Editing a Minibinder Against a DUF192 Protein

The target was a DUF192 domain-containing protein from Leeuwenhoekiella, or possibly one domain of it. Its binding site spanned helices, loops and strands, with charged and nonpolar side chains interspersed.

Target sequence: MLKKAFLLLTLVLSLISCKNKEAEPNEISQEEITFTQDGKLQIIKENQEKVFLNIEVAETEYETETGLMYRESMAQNRAMLFIFDDERPHNFYMKNTYIPLDLFFITKDKTIATIIENAKPMDETSLPSKVPVMYVLETNAGIAELWDIKEGDKVDWKLMR

Starting binder, 63 residues with three helices: ASYQTGGRLPGDDDPNLTDRERYALHNRRRAQRREQNATALDAAVETFTDEQAEAFFDSDLAQ

Folding the sequences together gives this model.
Amino acid sequence: MLKKAFLLLTLVLSLISCKNKEAEPNEISQEEITFTQDGKLQIIKENQEKVFLNIEVAETEYETETGLMYRESMAQNRAMLFIFDDERPHNFYMKNTYIPLDLFFITKDKTIATIIENAKPMDETSLPSKVPVMYVLETNAGIAELWDIKEGDKVDWKLMR
Amino acid sequence: ASYQTGGRLPGDDDPNLTDRERYALHNRRRAQRREQNATALDAAVETFTDEQAEAFFDSDLAQ
Repeated sequence: MLKKAFLLLTLVLSLISCKNKEAEPNEISQEEITFTQDGKLQIIKENQEKVFLNIEVAETEYETETGLMYRESMAQNRAMLFIFDDERPHNFYMKNTYIPLDLFFITKDKTIATIIENAKPMDETSLPSKVPVMYVLETNAGIAELWDIKEGDKVDWKLMR
Repeated sequence: ASYQTGGRLPGDDDPNLTDRERYALHNRRRAQRREQNATALDAAVETFTDEQAEAFFDSDLAQ
């Protein structure tokens, strides 16, 4: 018991000490564009099973227009949630986007209305919601098939900001 | 993917930065702001097991 408590304390102290001395990138052109944890999201399936994702949020005009552009990869339990201020048809595309994605178009009442699976990297063809939506969730391609996520499933999230 | 607009946006073609460089700078600033504001609870949320995540949502689920 005491050895475990001491080990945990020393680990925490070393993490705190290292945080303030992180080396800065020398050139912005070489800096990776990384994930920022903004919250936690659950997809609630009709059978009440839940799928949990860590989310980064895009909500400013700049953020929604850049999305997951230029990112080289994303962990399988991570996603981007787009939050718009109005419920209307929205069009997306895979311009400058290297990660194959599943797109979930979500209505104001937080229901999945349209799913586009396996959006192709670098394809600028329009990916329309087809119906009015207020949110879009983007995961790695294959997540909808893996978890059998369907139109009509519910989404919920909590933000840490 | 990103939201497709019908119009030109400010800063799309900044001659001093490429679009990728502009986004990397934006990303750096967001990461710095997150680090400055993060609590220990916020850091833990990222690492929750499914059981912890379920409890997190069940205790305060609002739509």

All structures and binding outcomes here were estimated by computation and have not been measured. Each mutant was made from the template, the best binder up to that point, and compared with it. Edits always refer to binder residues.

The first mutant combined Glu21Ser, Glu46Leu and Asp50Ile. Glu21, in helix 1, lay against target Ile28 and Ser29; Glu46, in helix 2, met target Gln37 and Asn54 and formed a salt bridge with Arg78; and Asp50, in helix 3, touched target Phe52. In the presence of these edits, predicted binding appeared greatly diminished. No reliable complex emerged. Leucine cannot pair with an arginine's charge, a plausible cost, although any of the edits could have contributed.

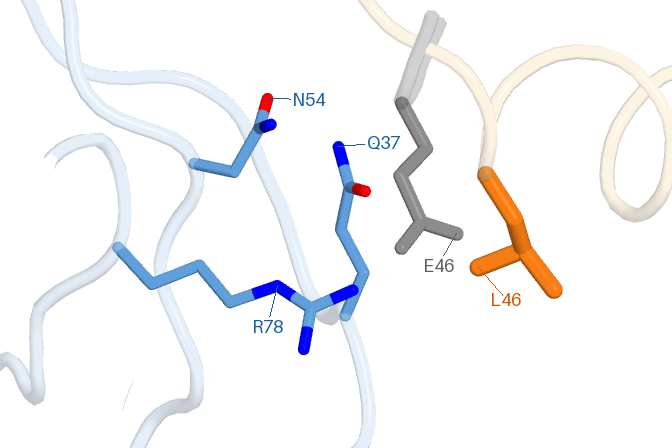
Glu46Leu beside target Gln37, Asn54 and Arg78, with the old side chain gray, the new one orange and target residues blue. Throughout, dashed lines are the polar contacts of just the one model drawn; only those that persist from model to model count as bonds in the text.

The second mutant carried Asp42Glu in helix 2 and Phe56Leu in helix 3. Asp42 rested on target Met160, while Phe56 leaned on target Lys158 and hydrogen-bonded to it through the backbone. Relative to the template, the mutant was predicted to bind far worse. Its position on the target was uncertain. Both edits preserved chemical class, suggesting that side-chain shape mattered at one or both positions.

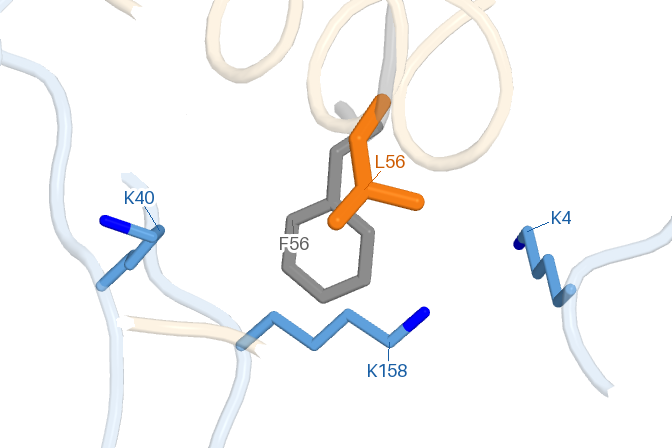
Phe56Leu with target Lys4, Lys40 and Lys158.

Ala31Arg altered a helix 1 residue that only grazed target Thr36. Computationally, this binder bound favorably compared with the template. Arg31 formed a salt bridge with target Glu31 and a hydrogen bond to Thr34. Its length and positive charge probably let it reach partners unavailable to alanine, outweighing contacts lost at the binder's Ala1. This mutant became the template.

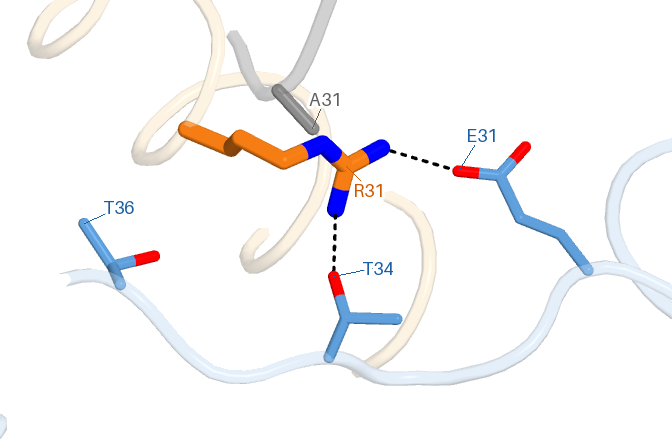
Ala31Arg with target Glu31, Thr34 and Thr36, the old binder overlaid on the new pose.

Next came Arg20Phe, Glu46Pro and Ala53Gly, one in each helix. Arg20 hydrogen-bonded to the target backbone at Ser29 and Glu31 and lay against Tyr70. Glu46 paired with target Arg78, and Ala53 touched target Phe52. The predicted result was a large loss in affinity, with no dependable placement of the binder. Phenylalanine cannot donate arginine's hydrogen bonds, and proline and glycine tend to destabilize helices, so all three edits were suspect.

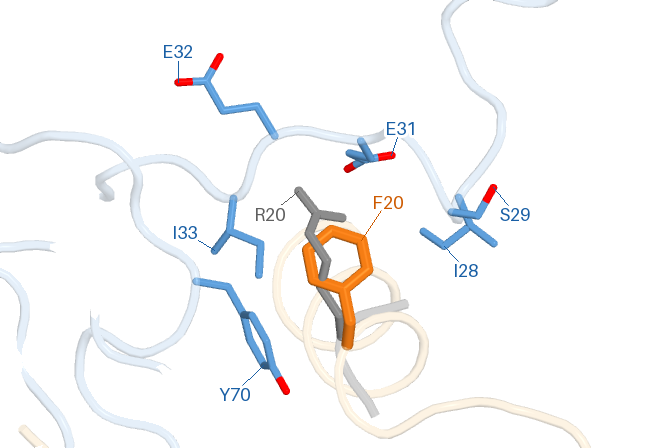
Arg20Phe among target Ile28, Ser29, Glu31, Ile33 and Tyr70.

Leu25Asn, Asp42Thr and Glu46Gln were tested together. Leu25, in helix 1, contacted target Ile28, Asp42 contacted target Met160, and Glu46 still paired with target Arg78. With these edits, the modelled association seemed to deteriorate sharply. No convincing complex remained. Glutamine keeps glutamate's size but lacks its charge, and asparagine is a poor partner for isoleucine; either change might have mattered, as might the threonine.

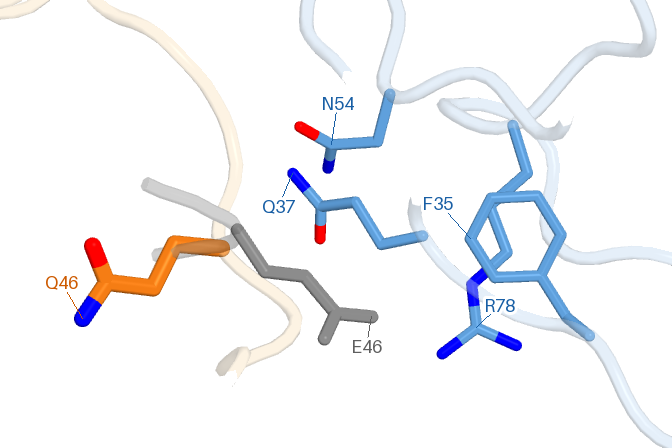
Glu46Gln with target Phe35, Gln37, Asn54 and Arg78.

Another mutant joined Gly11Ser, Arg28Phe and Arg34Met. Gly11 sat in a loop without lasting target contact. In helix 1, Arg28 formed a salt bridge with target Glu31, and Arg34 formed one with target Asp38 while touching Thr36. These edits greatly reduced predicted binding. The binder found no well-defined pose, perhaps because two positive charges facing acidic residues had been removed.

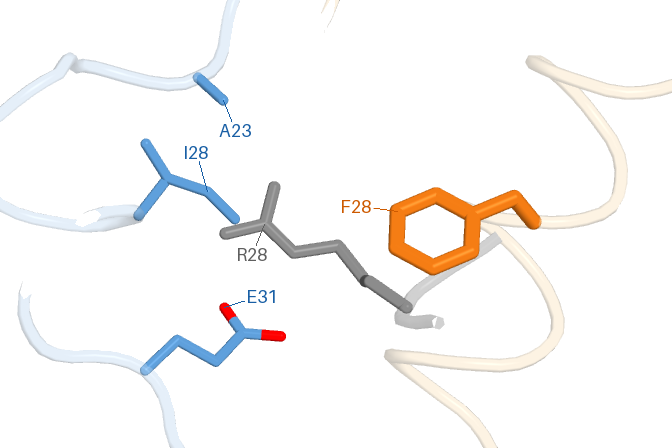
Arg28Phe with target Ala23, Ile28 and Glu31, the mutant overlaid on the earlier pose.

Asp42Glu was then tried alone, at the position resting on target Met160. In its presence, predicted binding appeared diminished. Glu42 still touched Met160, so the contacts did not explain the loss.

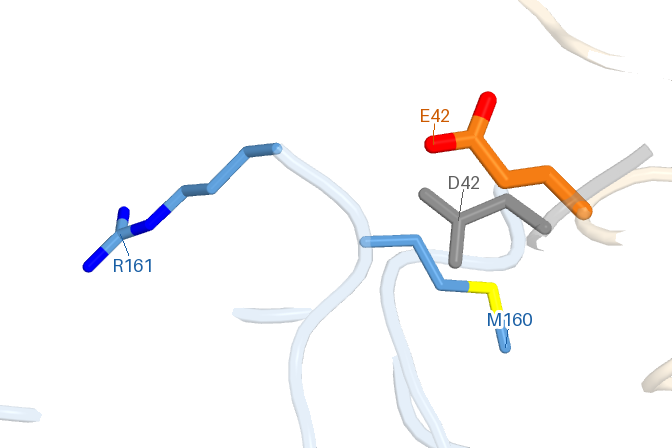
Asp42Glu with target Met160 and Arg161, the old binder overlaid on the new pose.

The next edits were Ala24Met, Ala53Ile and Glu54Tyr. Ala24, in helix 1, lay against target Ile28 and Ile33. In helix 3, Ala53 touched target Phe52, and Glu54 formed a salt bridge with target Lys50. Relative to the template, this mutant was expected to bind far worse. It could not be placed reliably. Larger side chains may have crowded the spaces the alanines filled, and tyrosine also gave up a charge pair.

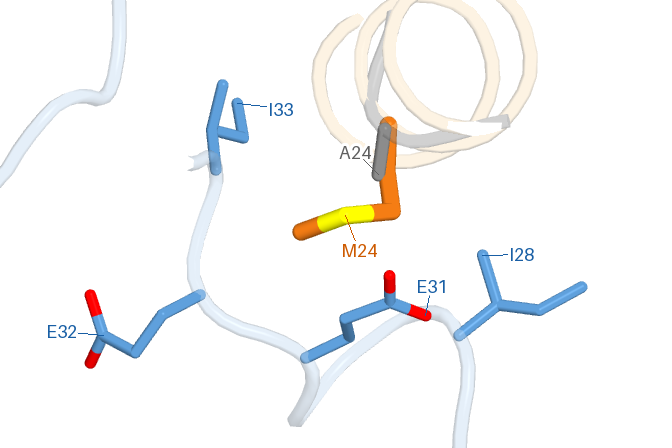
Ala24Met with target Ile28, Glu31, Glu32 and Ile33.

Asp12Leu and Ser59Thr, both in loops, accompanied Glu46Asp. Asp12 had no persistent target contact, Ser59 brushed target Lys158, and Glu46 met target Gln37, Asn54 and Arg78. Computationally, the mutant bound unfavorably compared with the template. Asp46 kept the salt bridge and exchanged packing against Asn54 for an additional hydrogen bond to it, while the loop edits added no contacts. Elsewhere, binder Ala1 regained its contacts and Tyr23 lost touch with target Met69. No clear cause stood out.

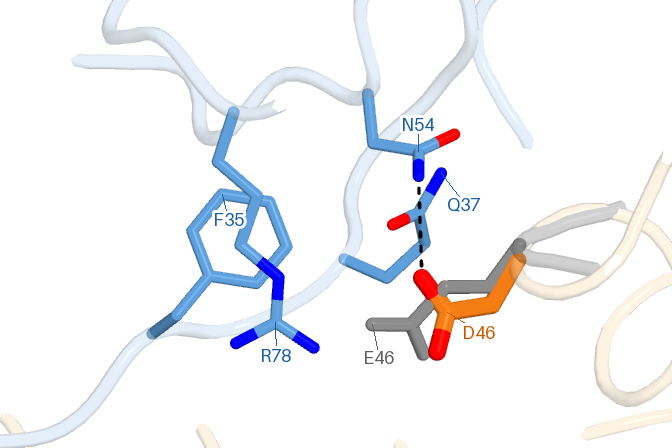
Glu46Asp with target Phe35, Gln37, Asn54 and Arg78.

Phe56Leu was also tested alone. In this template, Phe56 lay against target Lys40 and Lys158. The prediction was a large loss in affinity, with no trustworthy pose. In this setting, the broad ring may have supported the lysines' hydrocarbon stems in a way leucine could not.

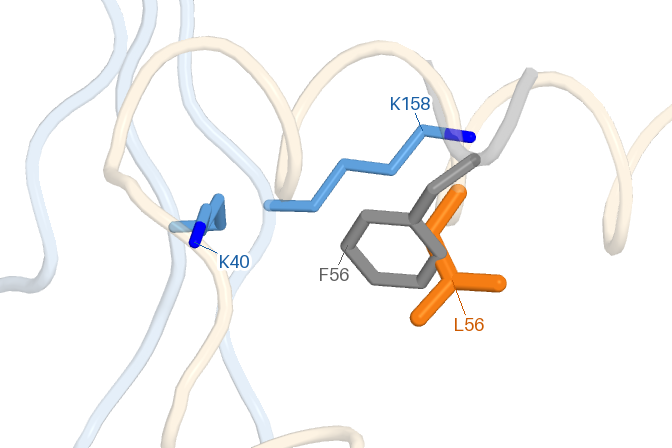
Phe56Leu with target Lys40 and Lys158, the mutant overlaid on the earlier pose.

Gln63Arg changed the binder's C-terminal residue, which had no regular partner on the target. With this edit, the modelled association seemed to hold. Arg63 likewise found no partner, which probably explained the indifference, although binder Pro10 gained a contact with target Tyr62. The template was retained.

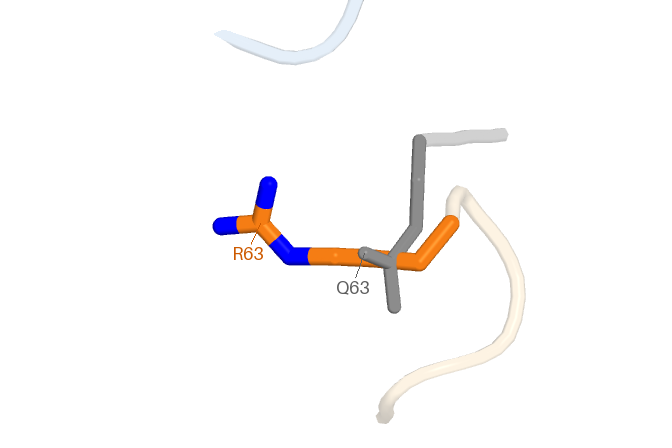
Gln63Arg, with no target residue near enough to draw.

Glu46Asp returned with Asp60Gly and Ala62Tyr, both in the C-terminal loop. Glu46 met target Gln37, Asn54 and Arg78, Asp60 skimmed target Lys158, and Ala62 made no sustained contact. Together, the edits boosted predicted binding. The new Tyr62 lay across target Lys158, Leu159 and Met160. Asp46 kept its salt bridge and added a hydrogen bond to Asn54 but lost its packing contacts, Gly60 remained peripheral, and Ala1 regained its contacts. The tyrosine's added surface was a plausible source of the gain, though no mutant isolated it. All three edits entered the template.

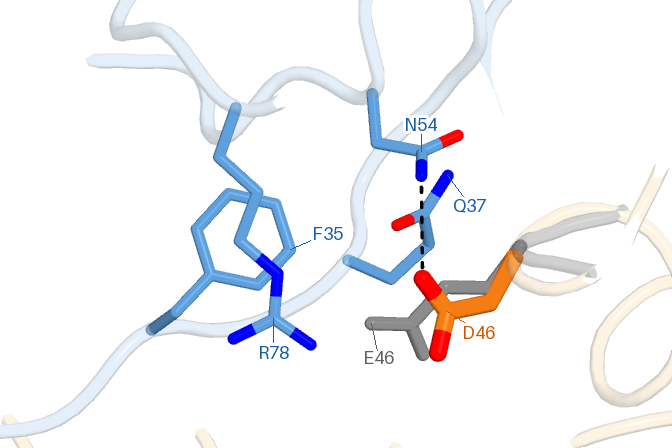
Glu46Asp with target Phe35, Gln37, Asn54 and Arg78.

Asn27Ser was then paired with Phe56Leu. Asn27, in helix 1, touched target Ile33 and hydrogen-bonded to the backbone of Thr34, while Phe56 lay against target Lys40 and Lys158. In the presence of both edits, predicted binding appeared enhanced. Ser27 made only glancing contacts, and Leu56 touched both lysines without the former backbone hydrogen bond. Binder Arg31 gained target Thr36 and Phe57 gained target Asp156, while Tyr23 lost target Met69.

Leucine at position 56 had twice accompanied large predicted losses, so its effect evidently depended on context. The smaller serine may have let the binder settle differently, or the binder's Tyr62, now also on target Lys158, may have made the phenylalanine dispensable. Both edits were carried forward.

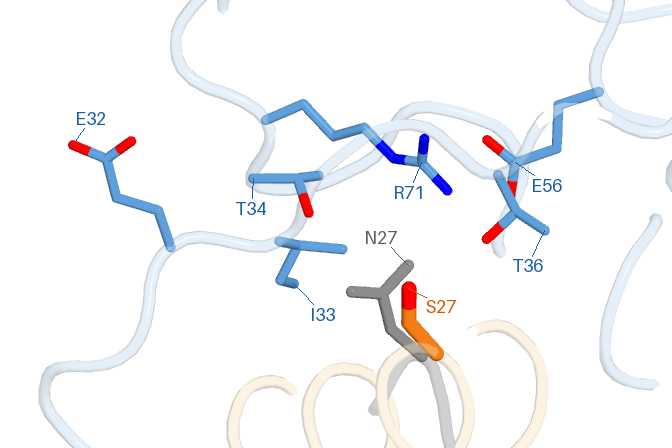
Asn27Ser with target Glu32, Ile33, Thr34, Thr36, Glu56 and Arg71.

Arg22Tyr and Gly60Phe changed two residues at the margins: Arg22, in helix 1, grazed target Tyr62, and Gly60 grazed target Lys158. Relative to the template, the mutant was predicted to bind far worse. No credible complex was obtained. Such light contacts offered little explanation, though the rings may have lacked room, or the loop may have needed glycine's flexibility.

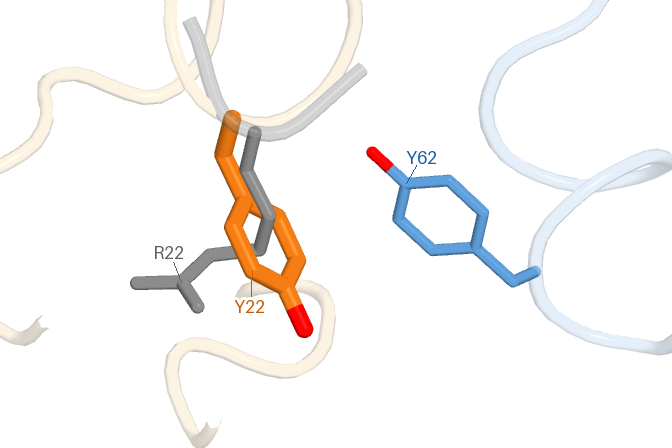
Arg22Tyr beside target Tyr62.

Arg30Glu, Arg34Tyr and Tyr62Ile came next. Arg30, in helix 1, formed salt bridges with target Asp38, Glu56 and Glu63 and hydrogen-bonded to the backbone of Val57. Arg34 paired with target Asp38 and also met Thr36 and Met160, and the binder's Tyr62 covered target Lys158 through Met160. Computationally, the mutant bound very unfavorably compared with the template. Glu30 had no stable contact, Tyr34 kept only Thr36, and Ile62 retained Met160 while gaining a backbone hydrogen bond to Lys158. Placing a negative charge beside three acids probably contributed heavily, although the edits were not separated.

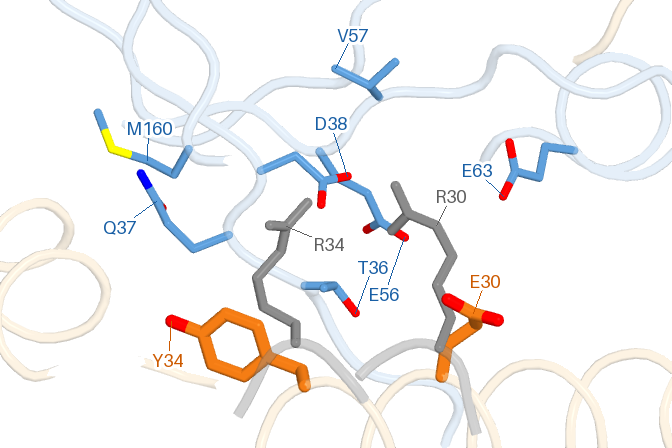
Arg34Tyr and Arg30Glu with target Thr36, Asp38, Glu56, Val57, Glu63 and Met160.

Glu21Gln, Tyr23Arg and Phe57Ile formed another mutant. Glu21 touched target Ile28 and Ser29. Tyr23, in helix 1, lay against target Ile33 and Thr66 and hydrogen-bonded to Tyr62, Gly67 and Arg71. Phe57, in helix 3, nestled among target Lys40, Leu41, Gln42, Phe52, Asp156, Trp157 and Lys158. A large loss in affinity was predicted, and the binding mode became unclear. Removing two well-embedded rings was a likely cause, and Arg23 may also have been repelled by target Arg71.

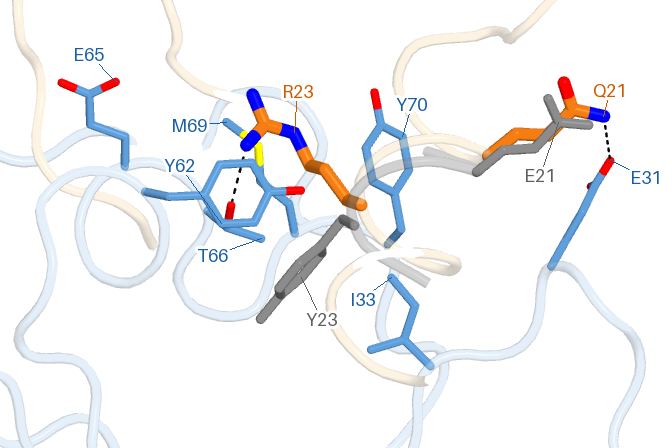
Tyr23Arg and Glu21Gln with target Glu31, Ile33, Tyr62, Thr66, Met69 and Tyr70.

Phe57Met changed only the ring held among those target strand residues. With this edit, the modelled association seemed to deteriorate severely. No secure pose was found. Methionine is nonpolar but, like isoleucine, lacks a flat, rigid face, suggesting that this pocket selected for shape as well as hydrophobicity.

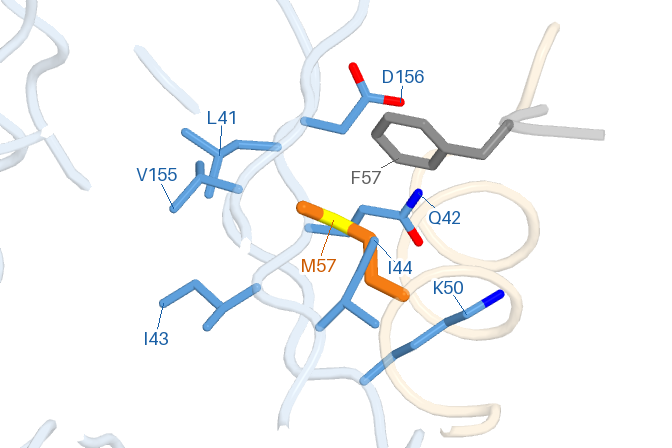
Phe57Met with target Leu41, Gln42, Ile43, Lys50, Val155 and Asp156, the mutant overlaid on the earlier pose.

The best design therefore carried Asn27Ser, Ala31Arg, Glu46Asp, Phe56Leu, Asp60Gly and Ala62Tyr. It was predicted to bind far better than the starting binder, with a confidently modelled interface.

Final sequence: ASYQTGGRLPGDDDPNLTDRERYALHSRRRRQRREQNATALDAAVDTFTDEQAEALFDSGLYQ

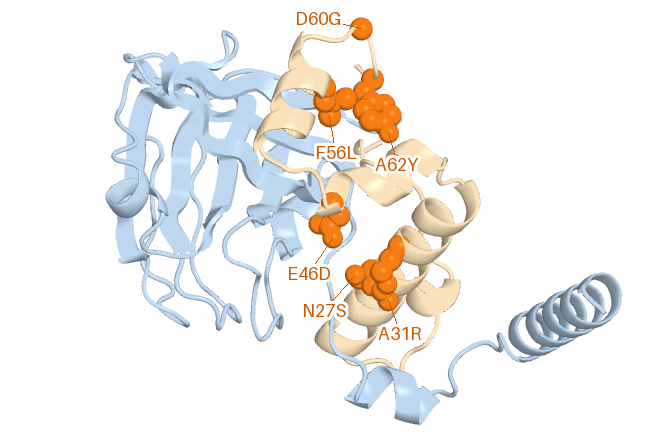
The final complex, with the target pale blue, the binder pale orange and side chains that differ from the start as orange spheres.

Against this target, the predictions favored a positively charged face on helix 1, with Arg28 and Arg31 meeting target Glu31, and Arg30 and Arg34 meeting the acidic cluster around target Asp38. They favored phenylalanine at binder position 57 and aspartate over glutamate at 42. These two preferences and the benefit of Arg31 rested on single edits.

Combined edits suggested, less firmly, keeping an acid at binder position 46 opposite target Arg78, Arg20 and Tyr23 for their hydrogen bonds, alanines at 24 and 53, and tyrosine at 62 across target Lys158 through Met160. The predictions argued against removing or reversing paired charges, adding bulk at close contacts, and replacing embedded rings. Leucine at binder position 56 was favored only alongside Ser27 and the remodelled C-terminal loop, so even a conservative edit had to be judged in its own template.